The target is a flavodoxin domain-containing protein from Candidatus Borkfalkia, possibly represented here by a single domain. Its site is a largely helical surface rich in methionine and leucine, bordered by loops and charged side chains.

Target sequence: MEKTIVIYGSHYGTTKAYAERIAEALACPAVSVKQLKGNALAGCDTVIFGGGVYAGSIAGWRRAARRIVKARPRRVLLFACGLADPAKEKTQKEARMLFEKRLPDAMRALPVFCLRGGIDYAKLKVLHRAMMAMLMKLLKNKKDPSEEDRQLMQTYGKKADFFDPSAAQPVIDAAKE

Starting sequence of the 63-residue minibinder: SRELLERFVELAERAVAINVRYYLAGGGEVSSFFASPDMTDEDEAVIEEAWDLGDRLEEEARQ

A model of the two together, with the target as the first chain:
Amino acid sequence: MEKTIVIYGSHYGTTKAYAERIAEALACPAVSVKQLKGNALAGCDTVIFGGGVYAGSIAGWRRAARRIVKARPRRVLLFACGLADPAKEKTQKEARMLFEKRLPDAMRALPVFCLRGGIDYAKLKVLHRAMMAMLMKLLKNKKDPSEEDRQLMQTYGKKADFFDPSAAQPVIDAAKE
Amino acid sequence: SRELLERFVELAERAVAINVRYYLAGGGEVSSFFASPDMTDEDEAVIEEAWDLGDRLEEEARQ
């Protein structure tokens, strides 16, 4: 009998929302990496991990990767949730590199999915707000800002919500194969 | 608590400094500021702990 678990790292709830939708579709638990008990992955055939990429790293991946590598489940699926356009090859390559830096060579061809979240500057946590303020200072001092830099500066302080529940379907489909 | 707040401020300052260091090392790429693939385990641990302390401070303030 196959046993599946979804593990997530989330700062604002968007990654959690994707993880919960996936878990509901697969009739399995969704658990925050912060609450993951030491033997929780024992006996799991499929482990799905999703982490938010909003500031500094893939949320929860440092902890989750160690647990997954130790448990060696038969199948692992990974998703990243951030602001970058998931259709761009650069977004997909960067997400894969971030996941794979903590994986042994044998696990470096795992399925990686890029999902999109949002940002609401009125609700940023203090750390994230400080990071964004510093980034804006760096960009304003840049002599030759790229198009990406200019777009970020133009959207700074505005609300953006790219949460799309249907984007979780490819992860669900892959887990059922 | 005052101890938790002091630790958070210290780690938050370190976390932002880490972001800046990787941004500059990456040639001013926004992606390097947010999630550099070259970031060391030690640097990621600082950022992770800063997020955790911030969450604990918010939880403590609600009690």

All structures and binding effects described here are predicted, not measured.

The starting binder has three helices. Helix 1 lies along target residues Val126 to Leu138, helix 2 reaches the target loop around Gly56, and helix 3 presents acidic groups to target lysines and arginines. Each mutant carries binder swaps made in the current lead, initially this design.

Mutant 1 changes Asp38 to Ser and Trp51 to Gly. Judged against the starting design, its predicted hold is firmer. Asp38 only grazed target Lys101, and serine has no steady partner. Trp51 lay against target His11, Tyr12, Lys125, Leu127 and His128, whereas glycine merely brushes Leu127. These losses do not explain the gain, but elsewhere binder Gly26 acquires a backbone hydrogen bond to target Lys90, and binder Glu29 escapes the like charge of target Glu148. Both swaps are carried forward.

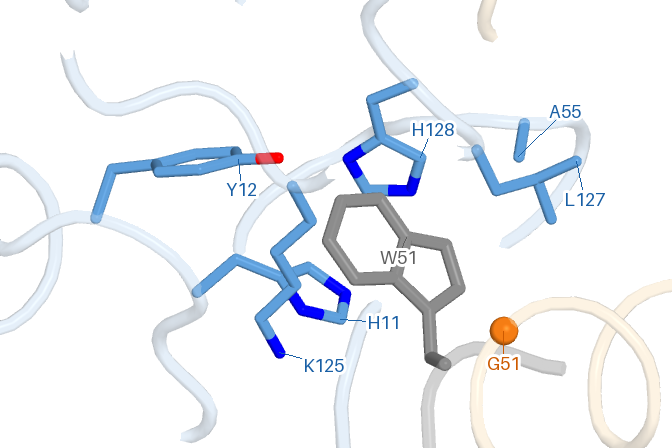
Trp51 to Gly, with the old residue gray, the new one orange, and target residues including His11, Tyr12 and Leu127 blue. In every panel, a dashed line is a polar contact in that particular model; only those that persist from model to model count as bonds in the text.

When Phe33 to Val, Asp55 to Ser and Glu58 to Asp are modeled in mutant 2, the complex is greatly destabilized. No reliable pose emerges. In the lead, Phe33 covers target Met131 and Leu135, Asp55 pairs with target Lys125, and Glu58 hydrogen-bonds to the backbone of target Val126. The shorter replacements may fail to reach these partners.

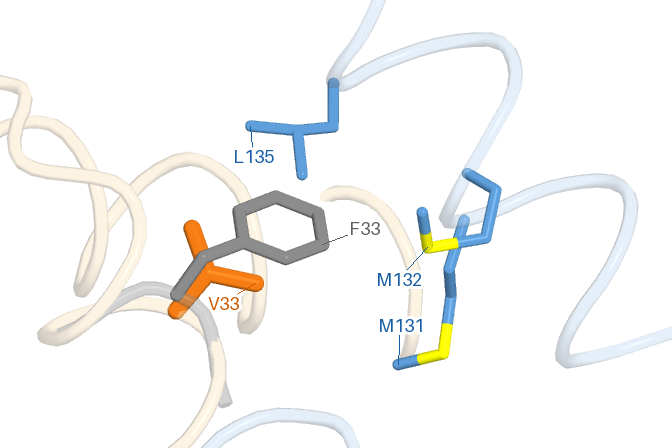
Phe33 to Val beside target Met131, Met132 and Leu135.

For mutant 3, the model suggests that Ala12 to Glu with Phe34 to Tyr strongly hinders recognition. Tyr34 keeps the backbone hydrogen bond to target Gly56 and contact with Met132, but loses target Val53, Tyr54 and Leu83. Its hydroxyl may suit this nonpolar pocket poorly. Glu12, which meets target Ala130 where alanine grazed Leu127, could also contribute.

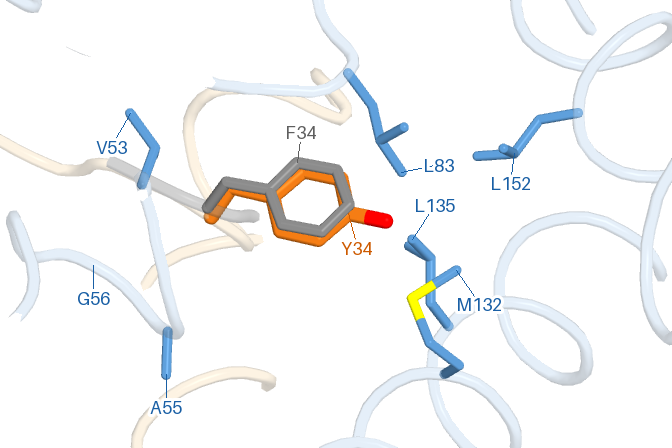
Phe34 to Tyr among target Val53, Gly56, Leu83 and Met132.

Mutant 4 combines Phe34 to Lys, Glu44 to Lys and Glu58 to Ile. Its predicted hold is far looser than the current lead's, and its placement is uncertain. Lys34 would bring charge into the nonpolar pocket, Lys44 would face target Arg62, Lys101 and Arg102, which paired with the glutamate, and the Ile58 side chain cannot hydrogen-bond to target Val126.

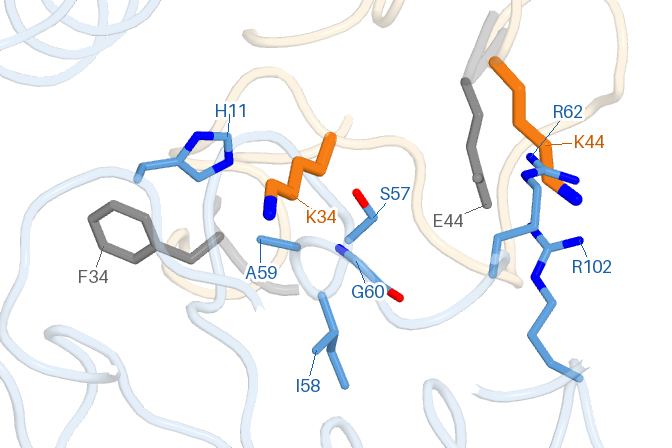
Phe34 to Lys and Glu44 to Lys, laid onto the earlier pose, with target Ser57, Arg62 and Arg102.

Modeling Phe8 to Tyr, Phe34 to Asp and Glu44 to Asp in mutant 5 severely destabilizes the complex, leaving no dependable arrangement. Burying a carboxylate in place of Phe34 is probably costly. However, the swaps also add a hydroxyl near target Val126 and Leu127 and shorten the acid facing the target's basic patch.

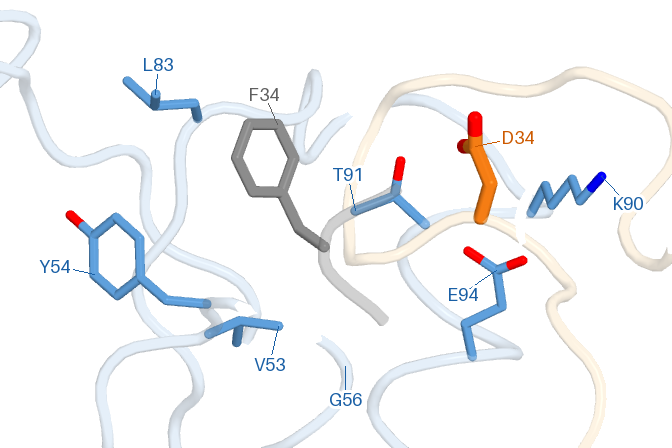
Phe34 to Asp, laid onto the earlier pose, with target Val53, Tyr54, Gly56 and Leu83.

In mutant 6, Ala15 to Leu and Glu29 to Met are predicted to impair recognition greatly. The new contacts are unresolved. Leucine may crowd target Leu127, against which the small alanine fits, and methionine cannot reproduce the salt bridge from Glu29 to target Lys90.

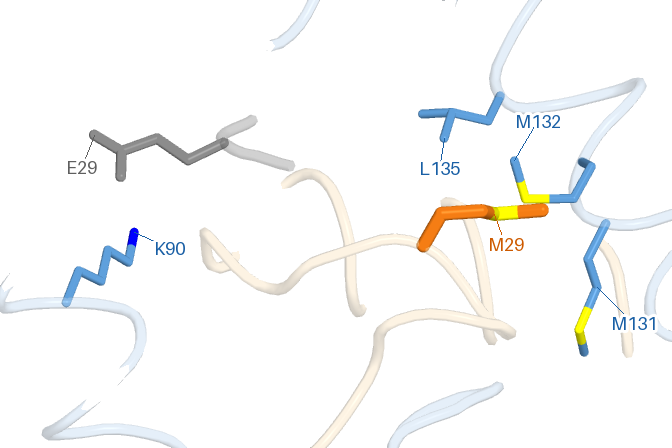
Glu29 to Met, laid onto the earlier pose, with target Lys90, Met131, Met132 and Leu135.

Mutant 7, Phe34 to Ala with Glu44 to Ala, has a much weaker computed grip than the current lead. It cannot be placed with confidence. The truncations remove both the ring that fills the pocket and the charge that complements the basic patch, so their costs cannot be separated.

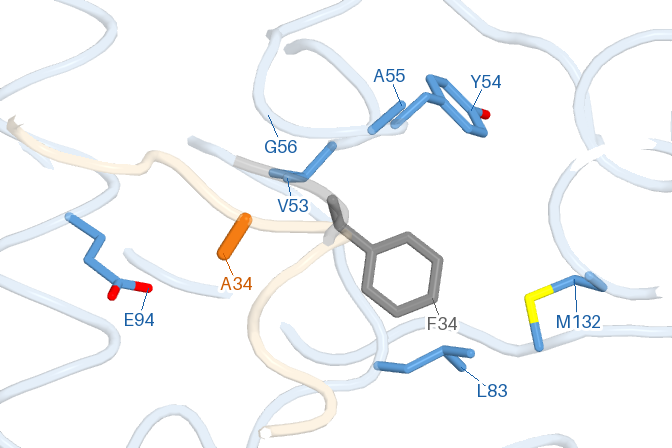
Phe34 to Ala among target Val53, Tyr54, Leu83 and Met132.

When Phe8 to Leu and Asn19 to His are modeled in mutant 8, the complex is destabilized. Phe8 rested on target Val126 and Leu127, but leucine only skims Val126. His19 retains target Met131 and adds Ala55, while binder Glu29 trades target Lys90 for Lys88 and again approaches Glu148. The added packing apparently does not offset the other changes.

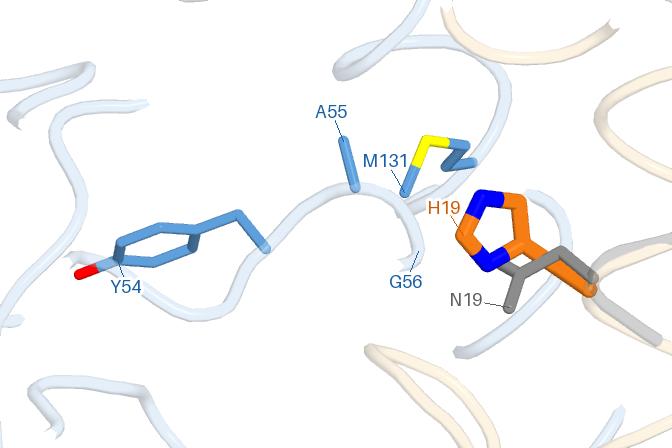
Asn19 to His near target Tyr54, Ala55, Gly56 and Met131.

The model suggests that mutant 9, Ala12 to Glu with Pro37 to Leu, recognizes the target far less well. No trustworthy pose is found. Pro37 nestles against target Glu94, Met97 and Leu98, with its backbone bonded to Lys101, and leucine may loosen this loop. A new charge near target Leu127, from Glu12, is another possible cause.

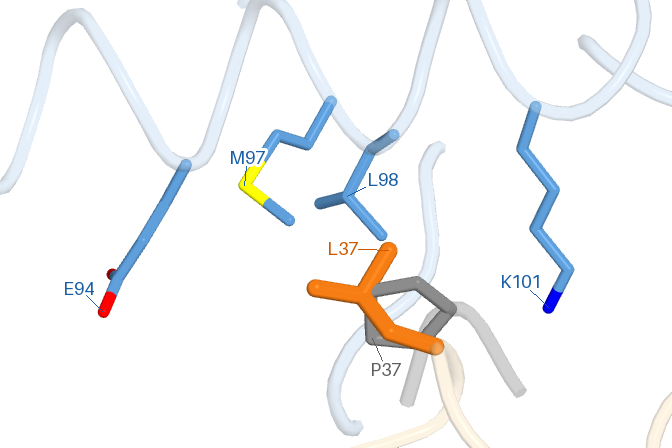
Pro37 to Leu beside target Glu94, Met97, Leu98 and Lys101.

Mutant 10 changes Glu29 to Gln and Glu44 to Ala. Against the current lead, its predicted hold is far looser. Gln29 still touches target Lys90 but forms no salt bridge, and Ala44 loses the basic patch entirely. Binder Phe34 also slips from target Val53 and Tyr54, so poorer packing may compound the lost charge pairing.

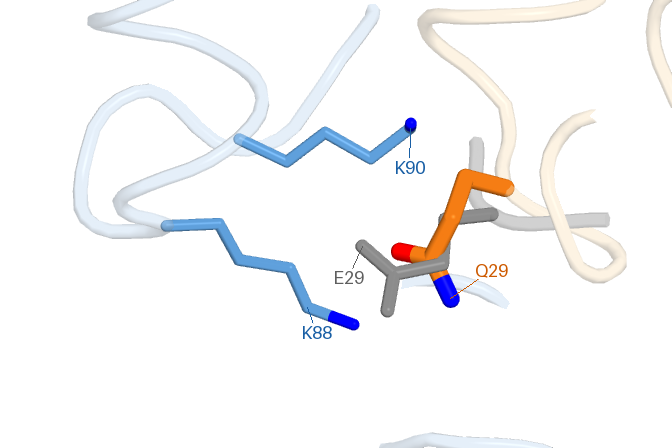
Glu29 to Gln near target Lys88 and Lys90.

With Ala15 to Gln, Gly51 to Leu and Gly54 to Lys, the modeled complex of mutant 11 is greatly destabilized and its geometry uncertain. Ala15 and, marginally, Gly51 meet target Leu127, while Gly54 brushes target Val126. Larger side chains may leave too little room for these target residues.

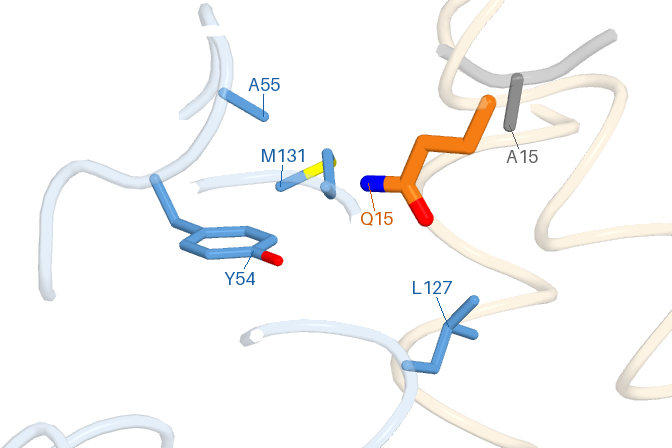
Ala15 to Gln near target Tyr54, Ala55, Leu127 and Met131.

In mutant 12, Val16 to Leu, Val30 to Asn and Ser32 to Val are expected to hinder recognition severely. No clear binding mode remains. Leu16 may fit poorly against target Ala130, Met131 and Met134, Asn30 is polar where valine met target Leu152, and Val32 lacks the hydroxyl of a serine that bonded to target Lys90 and Glu94.

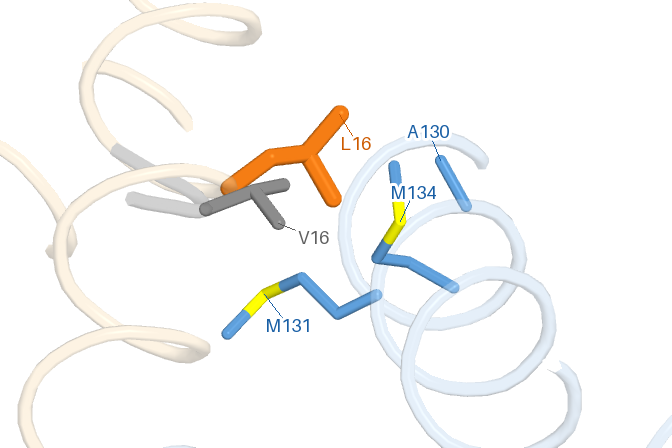
Val16 to Leu beside target Ala130, Met131 and Met134.

Mutant 13 pairs Phe34 to Gln with Ile47 to Leu, and its computed hold is far weaker than the lead's. Without a credible pose, only the old contacts offer clues. A polar amide probably substitutes badly for the pocket-filling ring, and different branching at position 47 may disturb contact with target Met131.

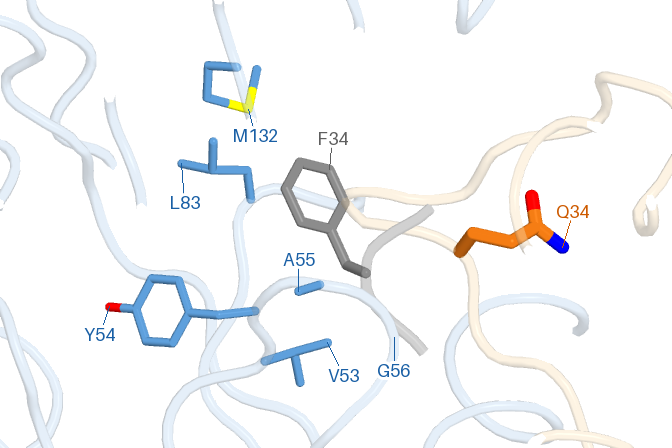
Phe34 to Gln among target Val53, Tyr54, Leu83 and Met132.

Modeling Ser32 to Tyr and Pro37 to Met in mutant 14 strongly destabilizes the complex. Tyr32 gives up the hydrogen bonds to target Lys90 and Glu94 without finding another partner. Met37 only grazes target Met97, forfeiting proline's broader packing and its backbone bond to target Lys101, which suggests a poorly seated loop.

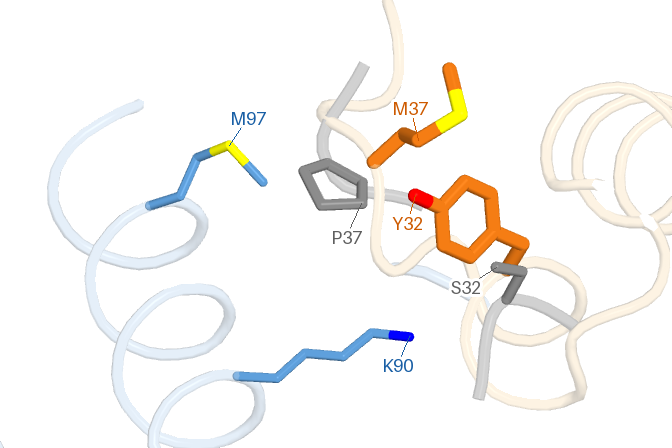
Pro37 to Met and Ser32 to Tyr near target Lys90 and Met97, with the old binder laid onto the new pose.

For mutant 15, the model suggests that Ala12 to Val with Tyr23 to Trp hinders recognition. Val12 engages target Leu127 more fully, and Trp23 keeps target Leu135 and Leu138, so the local contacts do not explain the decline. It may arise farther away, where binder Phe34 loses target Val53 and binder Glu44 loses target Arg62 and Lys101.

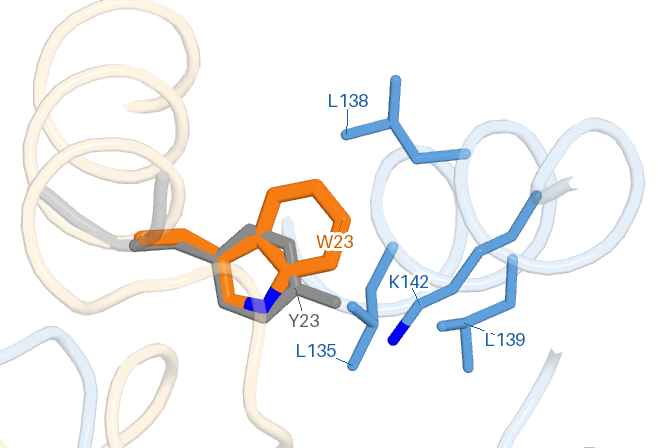
Tyr23 to Trp beside target Leu135, Leu138, Leu139 and Lys142.

Mutant 16, Val16 to Ile with Ser32 to Ala, has a far looser predicted hold than the current lead. Ile16 keeps valine's partners, whereas Ala32 loses serine's hydrogen bonds and scarcely reaches target Glu94. The backbone bond from binder Ser36 to target Gly56 also disappears, as does binder Phe34's contact with target Val53, suggesting a wider disturbance.

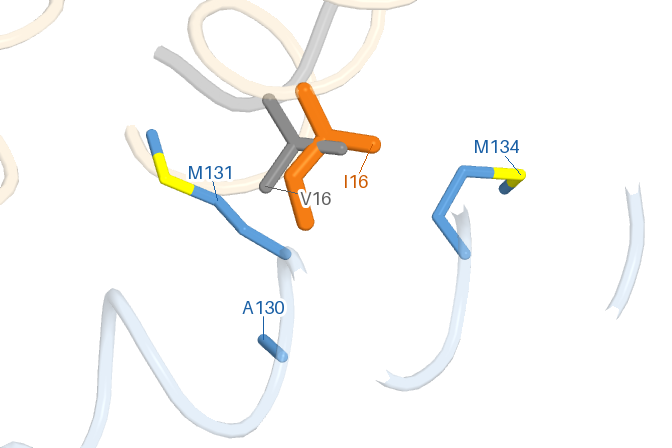
Val16 to Ile beside target Ala130, Met131 and Met134.

When Val20 to Ile, Ser31 to Ile and Glu44 to Gln are modeled in mutant 17, the complex is stabilized. Ile20 keeps target Leu138 and adds Met134. Ile31 exchanges a hydrogen bond to target Glu94 for packing against Ala84, Lys90, Thr91 and Glu94 of the target. Gln44 hydrogen-bonds to target Arg102. Added nonpolar contact plausibly outweighs the loss of the Glu44 salt bridges and binder Ser32's hydrogen bonds, although no swap is isolated. All three are carried forward.

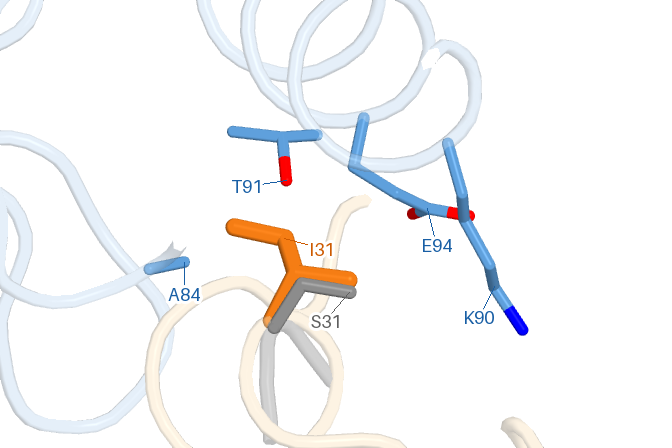
Ser31 to Ile among target Ala84, Lys90, Thr91 and Glu94.

In mutant 18, Ile20 to Ala, Phe34 to Tyr and Pro37 to Met are predicted to impair recognition greatly relative to the new lead. The binder shifts position. Ala20 only skims target Met134, Leu135 and Leu138, and neither Tyr34 nor Met37 keeps a steady contact, consistent with several anchors failing together.

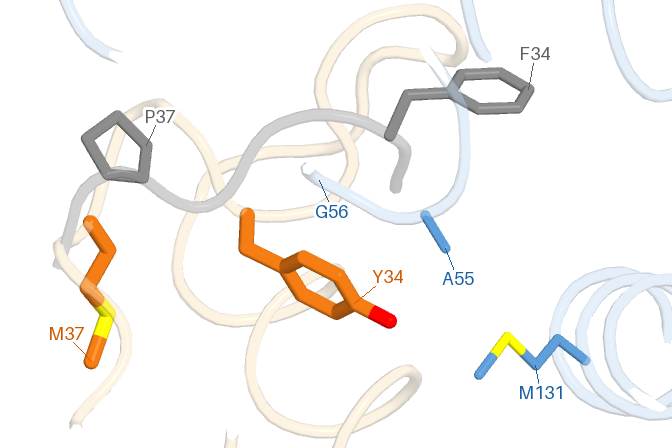
Phe34 to Tyr and Pro37 to Met near target Ala55, Gly56 and Met131, with the old binder laid onto the new pose.

The best design overall is mutant 17, predicted to bind far better than the start. It carries Val20 to Ile, Ser31 to Ile, Asp38 to Ser, Glu44 to Gln and Trp51 to Gly.

Final sequence: SRELLERFVELAERAVAINIRYYLAGGGEVISFFASPSMTDEDQAVIEEAGDLGDRLEEEARQ

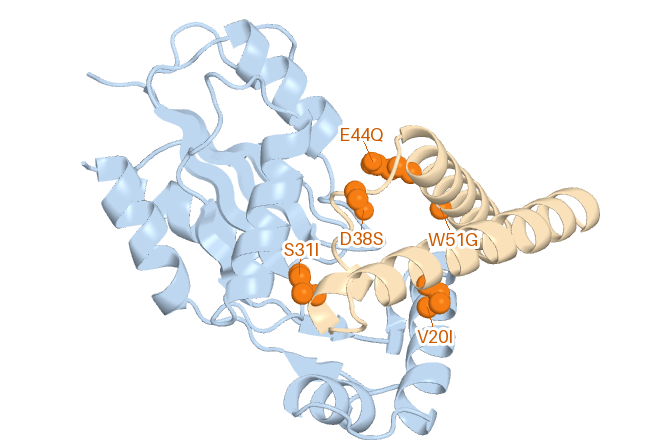
The final complex, with the target pale blue, the binder pale orange, and side chains that differ from the start as orange spheres.

The predictions favor a closely fitted nonpolar center, though grouped swaps make each positional preference an inference. Binder Phe34 occupies the pocket of target Val53, Tyr54, Leu83 and Met132, and binder Pro37 seats the adjoining loop against target Met97 and Leu98. Binder Phe8, Val16, Ile20, Tyr23 and Phe33 cover the target helix from Val126 to Leu138, while binder Val30 and Ile31 add branched nonpolar surface near target Ala84. Small residues appear preferable at binder positions 12, 15, 51 and 54.

At the rim, the favored design pairs binder Glu29, Asp41, Glu48 and Asp55 with target Lys90, Arg102, Arg62 and Lys125, respectively. Binder position 44 can be a neutral glutamine, at least alongside the added isoleucines. Every mutant replacing binder Ser32 fares much worse, although its hydrogen bonds to the target appear dispensable. The predictions also disfavor replacing binder Pro37, neutralizing Glu29, and, most repeatedly, changing Phe34 to a charged, polar or small residue, or even to tyrosine.